# Mutating an antibody against a bacterial tRNA deaminase

The target is tRNA(adenine(34)) deaminase from Bacillota: MNDQEFMGYAIEEAKKAEALGEVPIGAIIVYQGDIIASAFNLREKLQTTSSHAEMLAIDKANETMGSWRLEDCTLYVTLEPCPMCAGAILQSRIARVVYGANDPKAGCAGRYLTY

The starting antibody Fv has these heavy and light variable domains: VH: EVQLVESGGGLVQPGRSLRLSCAASGFTSIDLDDHWVRQAPGKGLEWVSGIDAIDGEIGYADSVKGRFIISRDNAKNSLHLQMNSLRVEDTALYYCAKQQLVIERFNSDSPGGQGRVWGQGTTVTVSS VL: QSVLTQPPSVSGAPGQRVTISCTGSSSNSIVRNNVHWYQQLPGTAPKLLIYDNNYRASGVPDRFSGSKSGTSASLAITGLQAEDEADYYCQSHPFGEVVLVFGGGTRLTVL

Backbone model:
Amino acid sequence: MNDQEFMGYAIEEAKKAEALGEVPIGAIIVYQGDIIASAFNLREKLQTTSSHAEMLAIDKANETMGSWRLEDCTLYVTLEPCPMCAGAILQSRIARVVYGANDPKAGCAGRYLTY
Amino acid sequence: EVQLVESGGGLVQPGRSLRLSCAASGFTSIDLDDHWVRQAPGKGLEWVSGIDAIDGEIGYADSVKGRFIISRDNAKNSLHLQMNSLRVEDTALYYCAKQQLVIERFNSDSPGGQGRVWGQGTTVTVSS
Amino acid sequence: QSVLTQPPSVSGAPGQRVTISCTGSSSNSIVRNNVHWYQQLPGTAPKLLIYDNNYRASGVPDRFSGSKSGTSASLAITGLQAEDEADYYCQSHPFGEVVLVFGGGTRLTVL
């Protein structure tokens, strides 16, 4: 299975967010070729700052793996991660992030991850 | 592209010390973990030591524990190995290897994932 | 301290298929860990060949493939060529530990 196929699953999660009137952002986490977590944006429904697709996917992956560490995992997300999510990605030790579209105002893939 | 260059190797007598360094150049991301790996002449690859680049957790192979000290200089983004009480069996080519966080925009031609980056190694010879 | 077990050598004629096994132990099970494969040509640094069990690194021909089943991983080389003569190492990164574990290496001879 390749990046295109996995991004397709992240896009299906984004459609669920869109159906709820949320910003259409979806995320999945992959380990050993298996999807271990899927999530979509729920910030408006849950009224919590942290309910981004990436954050929810990380929490689910932590539960599935029984660990705060997500070493050797890949996160697929439909939009460039913001600084909050980029920090969580780093702290979880996720090895690779593949994102679908740039976010020129809120995204930080090229600017903040070179601290 | 990222390149790793090891330095500090040389010829020393048993019981002496050497300090190895690994410098990264080119466009780099944040390191997740860094490792030293060695290869004795005619032998296979042997892991020596590693460090989690985020929280500083360290591991050592039993064969070097208590004699070798791994460290990072975060300001210079350099990796070091202080090798004390050297023995003949420490003779090897020493490589540094780094795993960095990769964040990239989707490219349908991408094969997925990236492995660790390796240097070309620095030779340590321990001989009387 | 833990090792992955590989056969010390394998051989094949040009055009044939060979496989190299990599087996974990009770102290280093590869069931939950990704396995990577490196090719080392004489006098050179190891080169990543296969990562995350079955993905080919950039520039690696599709006659190289990896697989993992249970406690064993395998590197397969089809259409064997003279330039494939090298040492091959498997490597795992045990989940949650600051360690790399290498196999003992396999020397491939092309007859």
């Amino acid at each position: 299975m390749n990046d295109q196929e996995f991004m397709g699953y992240a896009i299906e999660e984004a459609k669920k967010a869109e159906a709820l009137g949320e910003v259409p952002i979806g995320a999945i986490i992959v380990y050993q070729g298996d999807i271990i977590a899927s999530a979509f944006n729920l910030r408006e429904k849950l009224q919590t700052t942290s309910s981004h697709a990436e954050m929810l996917a990380i929490d689910k992956a932590n539960e599935t793996m029984g660990s705060w560490r997500l070493e050797d995992c890949t996160l697929y997300v439909t939009l460039e991660p913001c600084p909050m999510c980029a920090g969580a990605i780093l702290q979880s030790r996720i090895a690779r992030v593949v994102y679908g579209a740039n976010d020129p105002k809120a995204g930080c893939a090229g600017r903040y991850l070179t601290y | 592209e990222v390149q790793l260059v090891e330095s500090g190797g040389g010829l020393v007598q048993p019981g002496r010390s050497l300090r190895l360094s690994c410098a990264a150049s080119g466009f780099t991301s944040i390191d997740l973990d860094d490792h030293w790996v060695r290869q004795a002449p005619g032998k296979g690859l042997e892991w020596v030591s590693g460090i989690d680049a985020i929280d500083g957790e360290i591991g050592y192979a039993d064969s070097v524990k208590g004699r070798f000290i791994i460290s990072r200089d975060n300001a210079k983004n350099s990796l070091h190995l202080q090798m004390n009480s050297l023995r003949v069996e420490d003779t090897a080519l020493y490589y540094c290897a780094k795993q960095q966080l990769v964040i990239e925009r989707f490219n349908s031609d991408s094969p997925g994932g990236q492995g660790r980056v390796w240097g070309q190694g620095t030779t340590v010879t321990v001989s009387s | 301290q833990s090792v992955l077990t590989q056969p010390p050598s394998v051989s094949g004629a040009p055009g044939q298929r060979v496989t190299i096994s990599c087996t974990g132990s009770s102290s280093n099970s590869i069931v939950r860990n990704n396995v990577h494969w490196y090719q080392q040509l004489p006098g050179t640094a190891p080169k990543l060949l296969i990562y995350d069990n079955n993905y080919r690194a950039s520039g690696v021909p599709d006659r190289f493939s990896g697989s993992k089943s249970g406690t064993s991983a395998s590197l397969a080389i089809t259409g064997l060529q003279a330039e494939d003569e090298a040492d091959y190492y498997c490597q795992s990164h045990p989940f949650g530990e600051v360690v790399l574990v290498f196999g003992g290496g396999t020397r491939l001879t092309v007859l």

Residues are numbered sequentially along each chain. All structures and binding effects here are computed, and none has been tested in the laboratory.

The site centers on target strand R96 to Y99. In CDR-H3, heavy V102, E104 and F106 form backbone hydrogen bonds along it. Heavy I30, I54, L101 and I103 cover a hydrophobic patch around target L90 and L113, while acidic CDR-H2 residues meet target R69 and R93. The light chain reaches target Y31, Q32 and the stretch from M65 to E71.

Each step mutates the reference, the best design so far, and is compared with it.

## Step 1: heavy E104V and R105M, light H93S

Heavy E104V and R105M with light H93S are predicted to be deleterious. Heavy V104 keeps its backbone bonds and trades a salt bridge with target R96 for contact with V98. Heavy M105 still lies against target Y99 but loses arginine's contacts with G100 to N102. Light S93 gives up only marginal contacts, so the heavy mutations seem likelier causes. The reference stays.

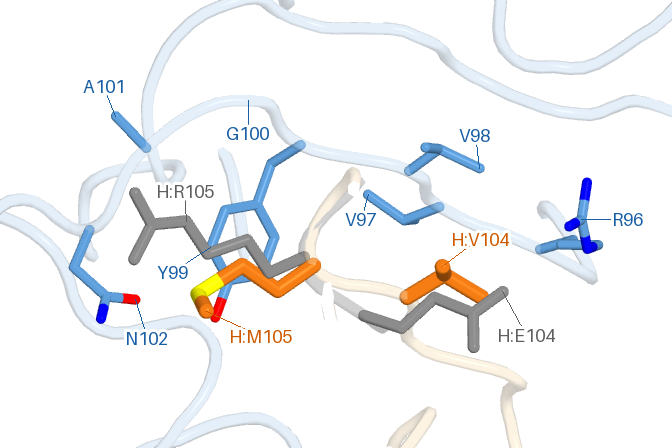
Heavy E104V and R105M beside target R96 to N102, with old side chains gray, new ones orange and target residues blue. In every panel, a dashed line is a polar contact in that particular model; the text follows the consensus of the predictions, so the two can differ.

## Step 2: light N33Y and Y55D

Light N33Y and Y55D are predicted to be neutral and are not kept. Light Y33 turns a glancing contact into a backbone hydrogen bond to target Q32, while light position 55 stays off the target. Elsewhere, heavy R105 loses its bond to target G100, perhaps offsetting the gain.

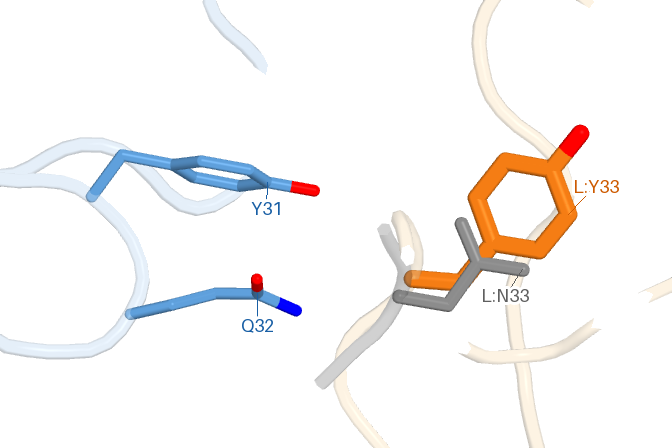
Light N33Y near target Y31 and Q32.

## Step 3: heavy L32A, D55N and S110D

With heavy L32A, D55N and S110D, the antibody is predicted to bind much worse. The small heavy A32 no longer rests on target A95, and uncharged heavy N55 cannot keep the salt bridge to target R93. Heavy I30 also leaves the hydrophobic patch, whereas heavy S110 had little contact to lose. Lost packing and charge pairing probably add up, and the set is discarded.

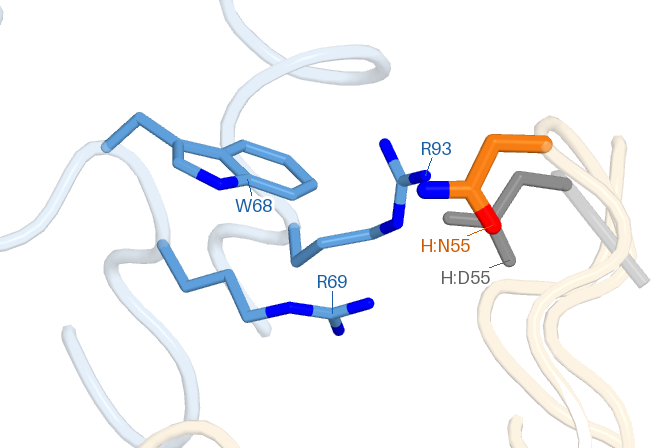
Heavy D55N with target W68, R69 and R93.

## Step 4: heavy Q100P and V102L

Heavy Q100P and V102L are predicted to be deleterious, so the reference holds. Local contacts do not explain this: heavy P100 still grazes target A95, and heavy L102 preserves valine's interactions. Farther away, heavy D52 loses target R69 and light R32 loses target M65, which may reflect a shifted fit.

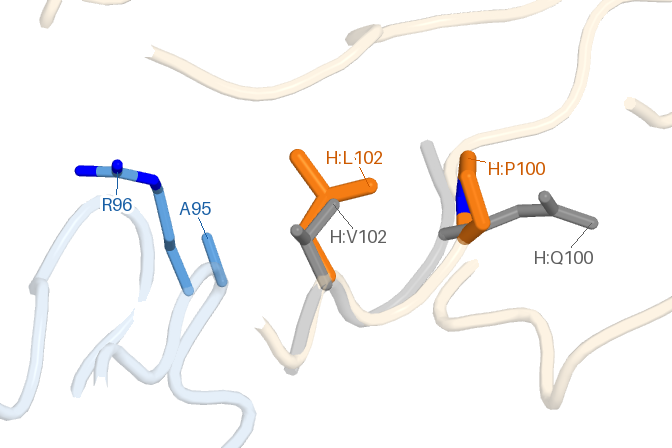
Heavy Q100P and V102L beside target A95 and R96.

## Step 5: heavy L101D and V102I

The variant with heavy L101D and V102I is predicted to bind much worse and is dropped. Heavy I102 maintains the strand contacts, but heavy D101 loses leucine's contact with target L113, as do heavy I30 and I103. A likely reason is that aspartate, which is costly to strip of water, suits this nonpolar patch poorly.

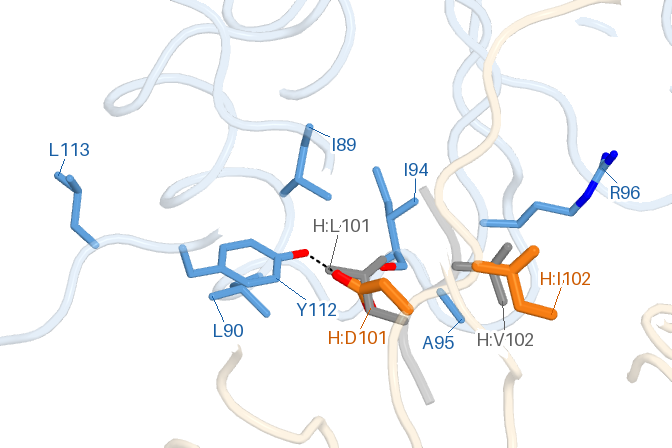
Heavy L101D and V102I among target L90, I94, A95, R96 and L113.

## Step 6: heavy I54V and D55E

Heavy I54V and D55E leave predicted binding about the same. The shorter heavy V54 still reaches target L90 and R93. Heavy E55 loses the salt bridge to target R93 but keeps a negative charge nearby, which may be enough. Neither mutation is retained.

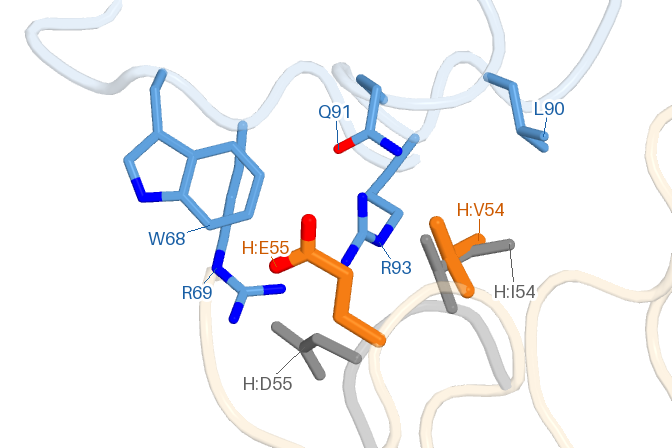
Heavy I54V and D55E near target L90, Q91 and R93.

## Step 7: heavy D55W and R105Y

Together, heavy D55W and R105Y are predicted to be deleterious. Heavy W55 exchanges the salt bridge with target R93 for packing and a hydrogen bond at Q91. Heavy Y105 lies along target Y99 to A101 without arginine's hydrogen bond to G100. The aromatic contacts apparently fail to replace what the charged residues supply, and the reference is unchanged.

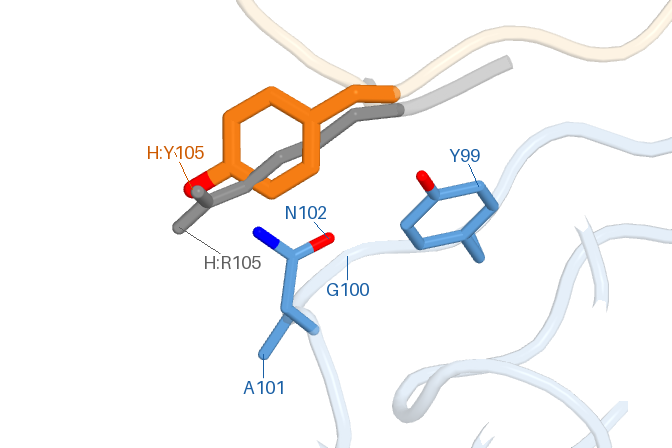
Heavy R105Y alongside target Y99 to N102.

## Step 8: heavy V102G and R105P, light H93S

Combining heavy V102G and R105P with light H93S gives a design predicted to bind worse. Heavy G102 keeps its backbone bonds but has no side chain to lay against target R96, and heavy P105 retains only target Y99. Light S93 remains peripheral. Glycine and proline both tend to destabilize strands, which may outweigh new light-chain hydrogen bonds elsewhere. The set is dropped.

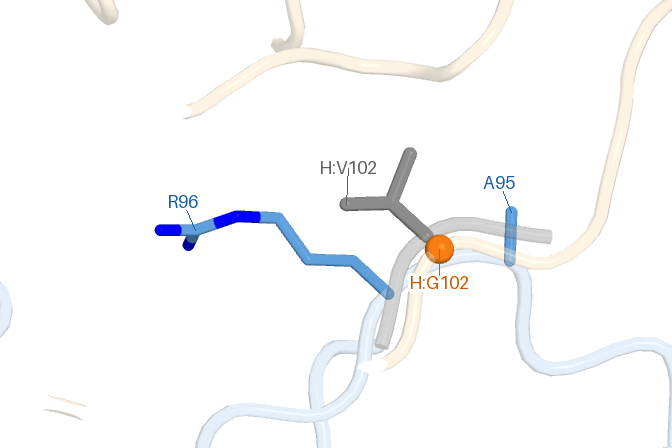
Heavy V102G next to target A95 and R96.

## Step 9: heavy F106W and G113D

The prediction for heavy F106W and G113D is neutral, and neither is kept. Heavy W106 preserves the backbone bond to target Y99 and contact with Q4 and M7, swapping D3 and V98 for G100. Heavy D113 loses only a faint contact with target R96. There seems to be room for a larger ring, without evident reward.

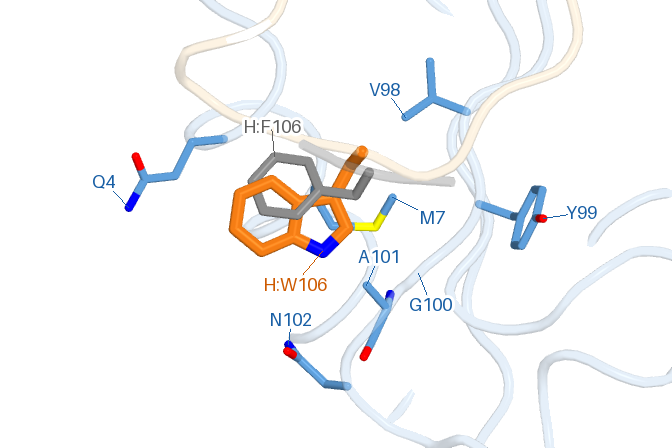
Heavy F106W among target Q4, M7 and V98 to N102.

## Step 10: heavy E57S and Q99K

Heavy E57S and Q99K are predicted to be beneficial. Heavy Q99 had no stable partner, whereas the longer, positive lysine forms a salt bridge with target D72. Heavy S57 gives up the bridge to target R69, and heavy D52 loses its own. The new pairing plausibly outweighs these losses, although neither mutation is tested alone. This design becomes the reference.

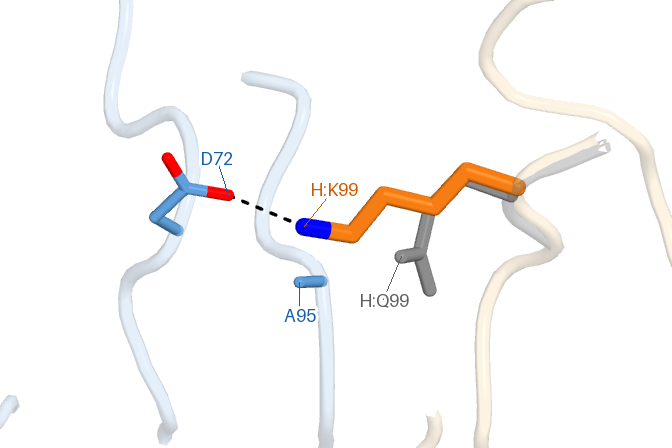
Heavy Q99K with target D72 and A95.

## Step 11: heavy L101F, light F95M and G96T

Adding heavy L101F with light F95M and G96T is predicted to be deleterious. Heavy F101 leaves target L113 but touches more of the patch, including I89, L90 and Y112. Light M95 keeps target M65 while losing S67 and E71, and light T96 loses the backbone bond to target E71. Either ring crowding or the disturbed CDR-L3 could be responsible, and none of the mutations is kept.

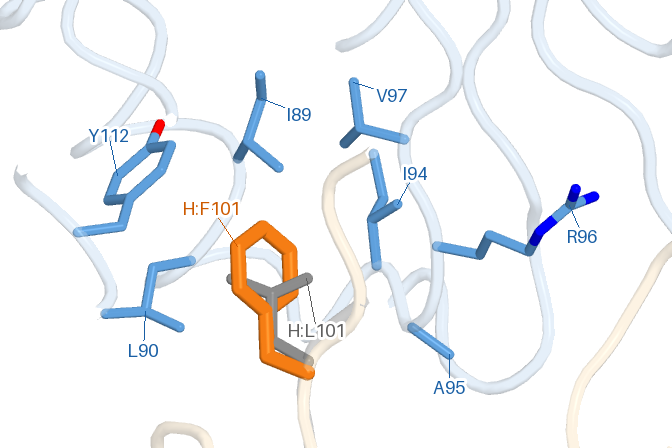
Heavy L101F among target I89, L90, I94, A95, V97 and Y112.

## Step 12: heavy E104K and F106I

With heavy E104K and F106I, predicted binding is essentially unchanged, and the reference stays. Heavy E104 pairs with target R96 but sits near the like charge of D3; lysine pairs with D3 and sits near R96. Either charge thus seems to bring both attraction and repulsion. Heavy I106 covers much the same surface as phenylalanine.

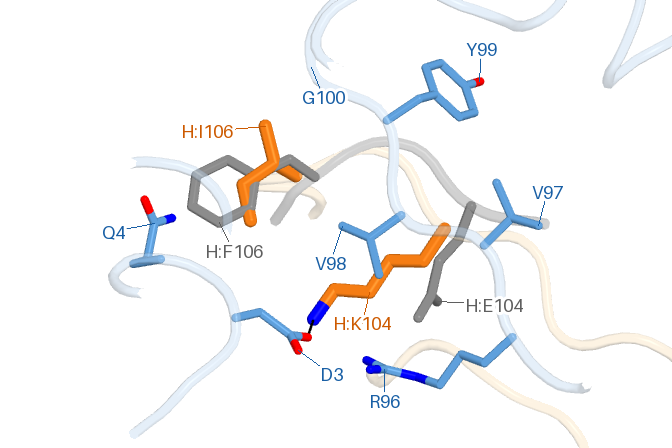
Heavy E104K and F106I near target D3, Q4 and R96 to G100.

## Step 13: heavy L101V and E104V

Heavy L101V and E104V are predicted to be neutral and are not carried forward. Heavy V101 only skims the patch where leucine rested on target A95 and L113. Heavy V104 sheds both the salt bridge and the repulsion, and meets target V98. A loss at the first position may cancel a gain at the second.

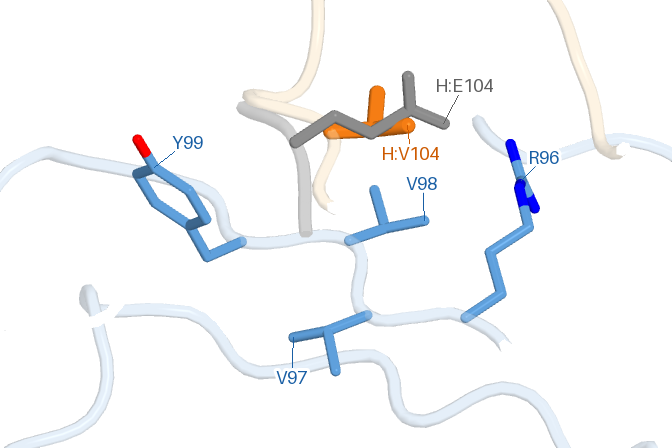
Heavy E104V beside target R96 to Y99.

## Step 14: heavy E104V and R105K

Carrying heavy E104V and R105K, the antibody is predicted to bind better. Heavy V104 again keeps the backbone bonds and contacts target V98, now with heavy L101 intact. Heavy K105 stays against target Y99, though not N102 in this model, and preserves the positive charge. Valine's preference for strands and its lack of charge conflict may explain the gain. Both mutations join the reference.

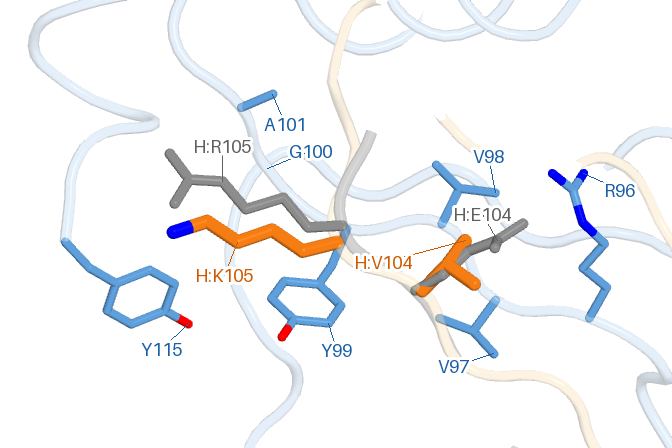
Heavy E104V and R105K along target R96 to A101.

## Step 15: heavy Q114N, light N33T and Y55L

Heavy Q114N with light N33T and Y55L is predicted to be beneficial, and all are kept. Light T33 forms a backbone hydrogen bond to target Q32, which asparagine only brushed. Heavy N114 and light L55 have no lasting target contact. The same bond appears in neutral step 2, so contacts alone do not explain the gain.

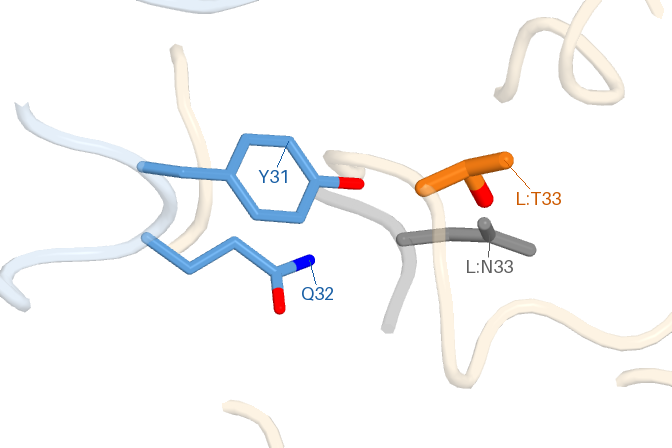
Light N33T near target Y31 and Q32.

## The resulting design

The best design comes from step 15 and is predicted to bind much better than the start. It carries heavy E57S, Q99K, E104V, R105K and Q114N, plus light N33T and Y55L, and its interface is modeled with confidence.

Its sequences are: VH: EVQLVESGGGLVQPGRSLRLSCAASGFTSIDLDDHWVRQAPGKGLEWVSGIDAIDGSIGYADSVKGRFIISRDNAKNSLHLQMNSLRVEDTALYYCAKKQLVIVKFNSDSPGGNGRVWGQGTTVTVSS VL: QSVLTQPPSVSGAPGQRVTISCTGSSSNSIVRTNVHWYQQLPGTAPKLLIYDNNLRASGVPDRFSGSKSGTSASLAITGLQAEDEADYYCQSHPFGEVVLVFGGGTRLTVL

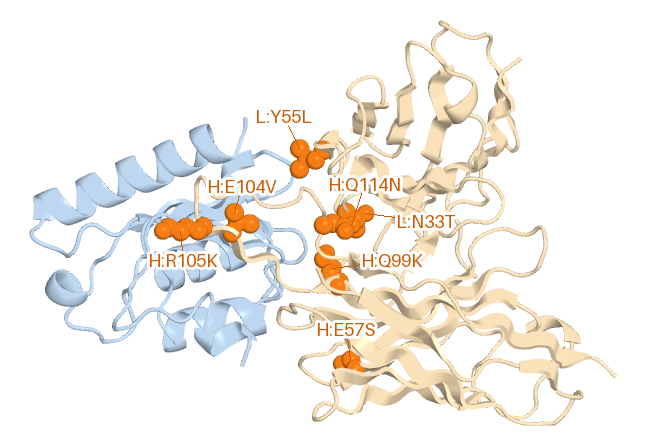
The final complex, with the target pale blue, the antibody pale orange and side chains that differ from the start as orange spheres.

## What this target wants from a binder

The predictions favor a CDR-H3 that pairs with the target strand through the backbones of heavy 102, 104 and 106. Because mutations come in groups, individual preferences are inferences: valine at heavy 102 and 104, lysine or arginine at heavy 105, and a sizable hydrophobic residue at heavy 106, against target Q4 and M7.

Around that core, they favor heavy I30, L101, I103 and an aliphatic heavy 54 on the hydrophobic patch, an acidic heavy 55 near target R93, and lysine at heavy 99 facing target D72. Light F95 and G96 hold the stretch from target M65 to E71. Salt bridges to target R69 appear dispensable.

The predictions disfavor sets that put aspartate or phenylalanine at heavy 101, remove the charge at heavy 55 or 105, or introduce glycine or proline in or beside the paired strand.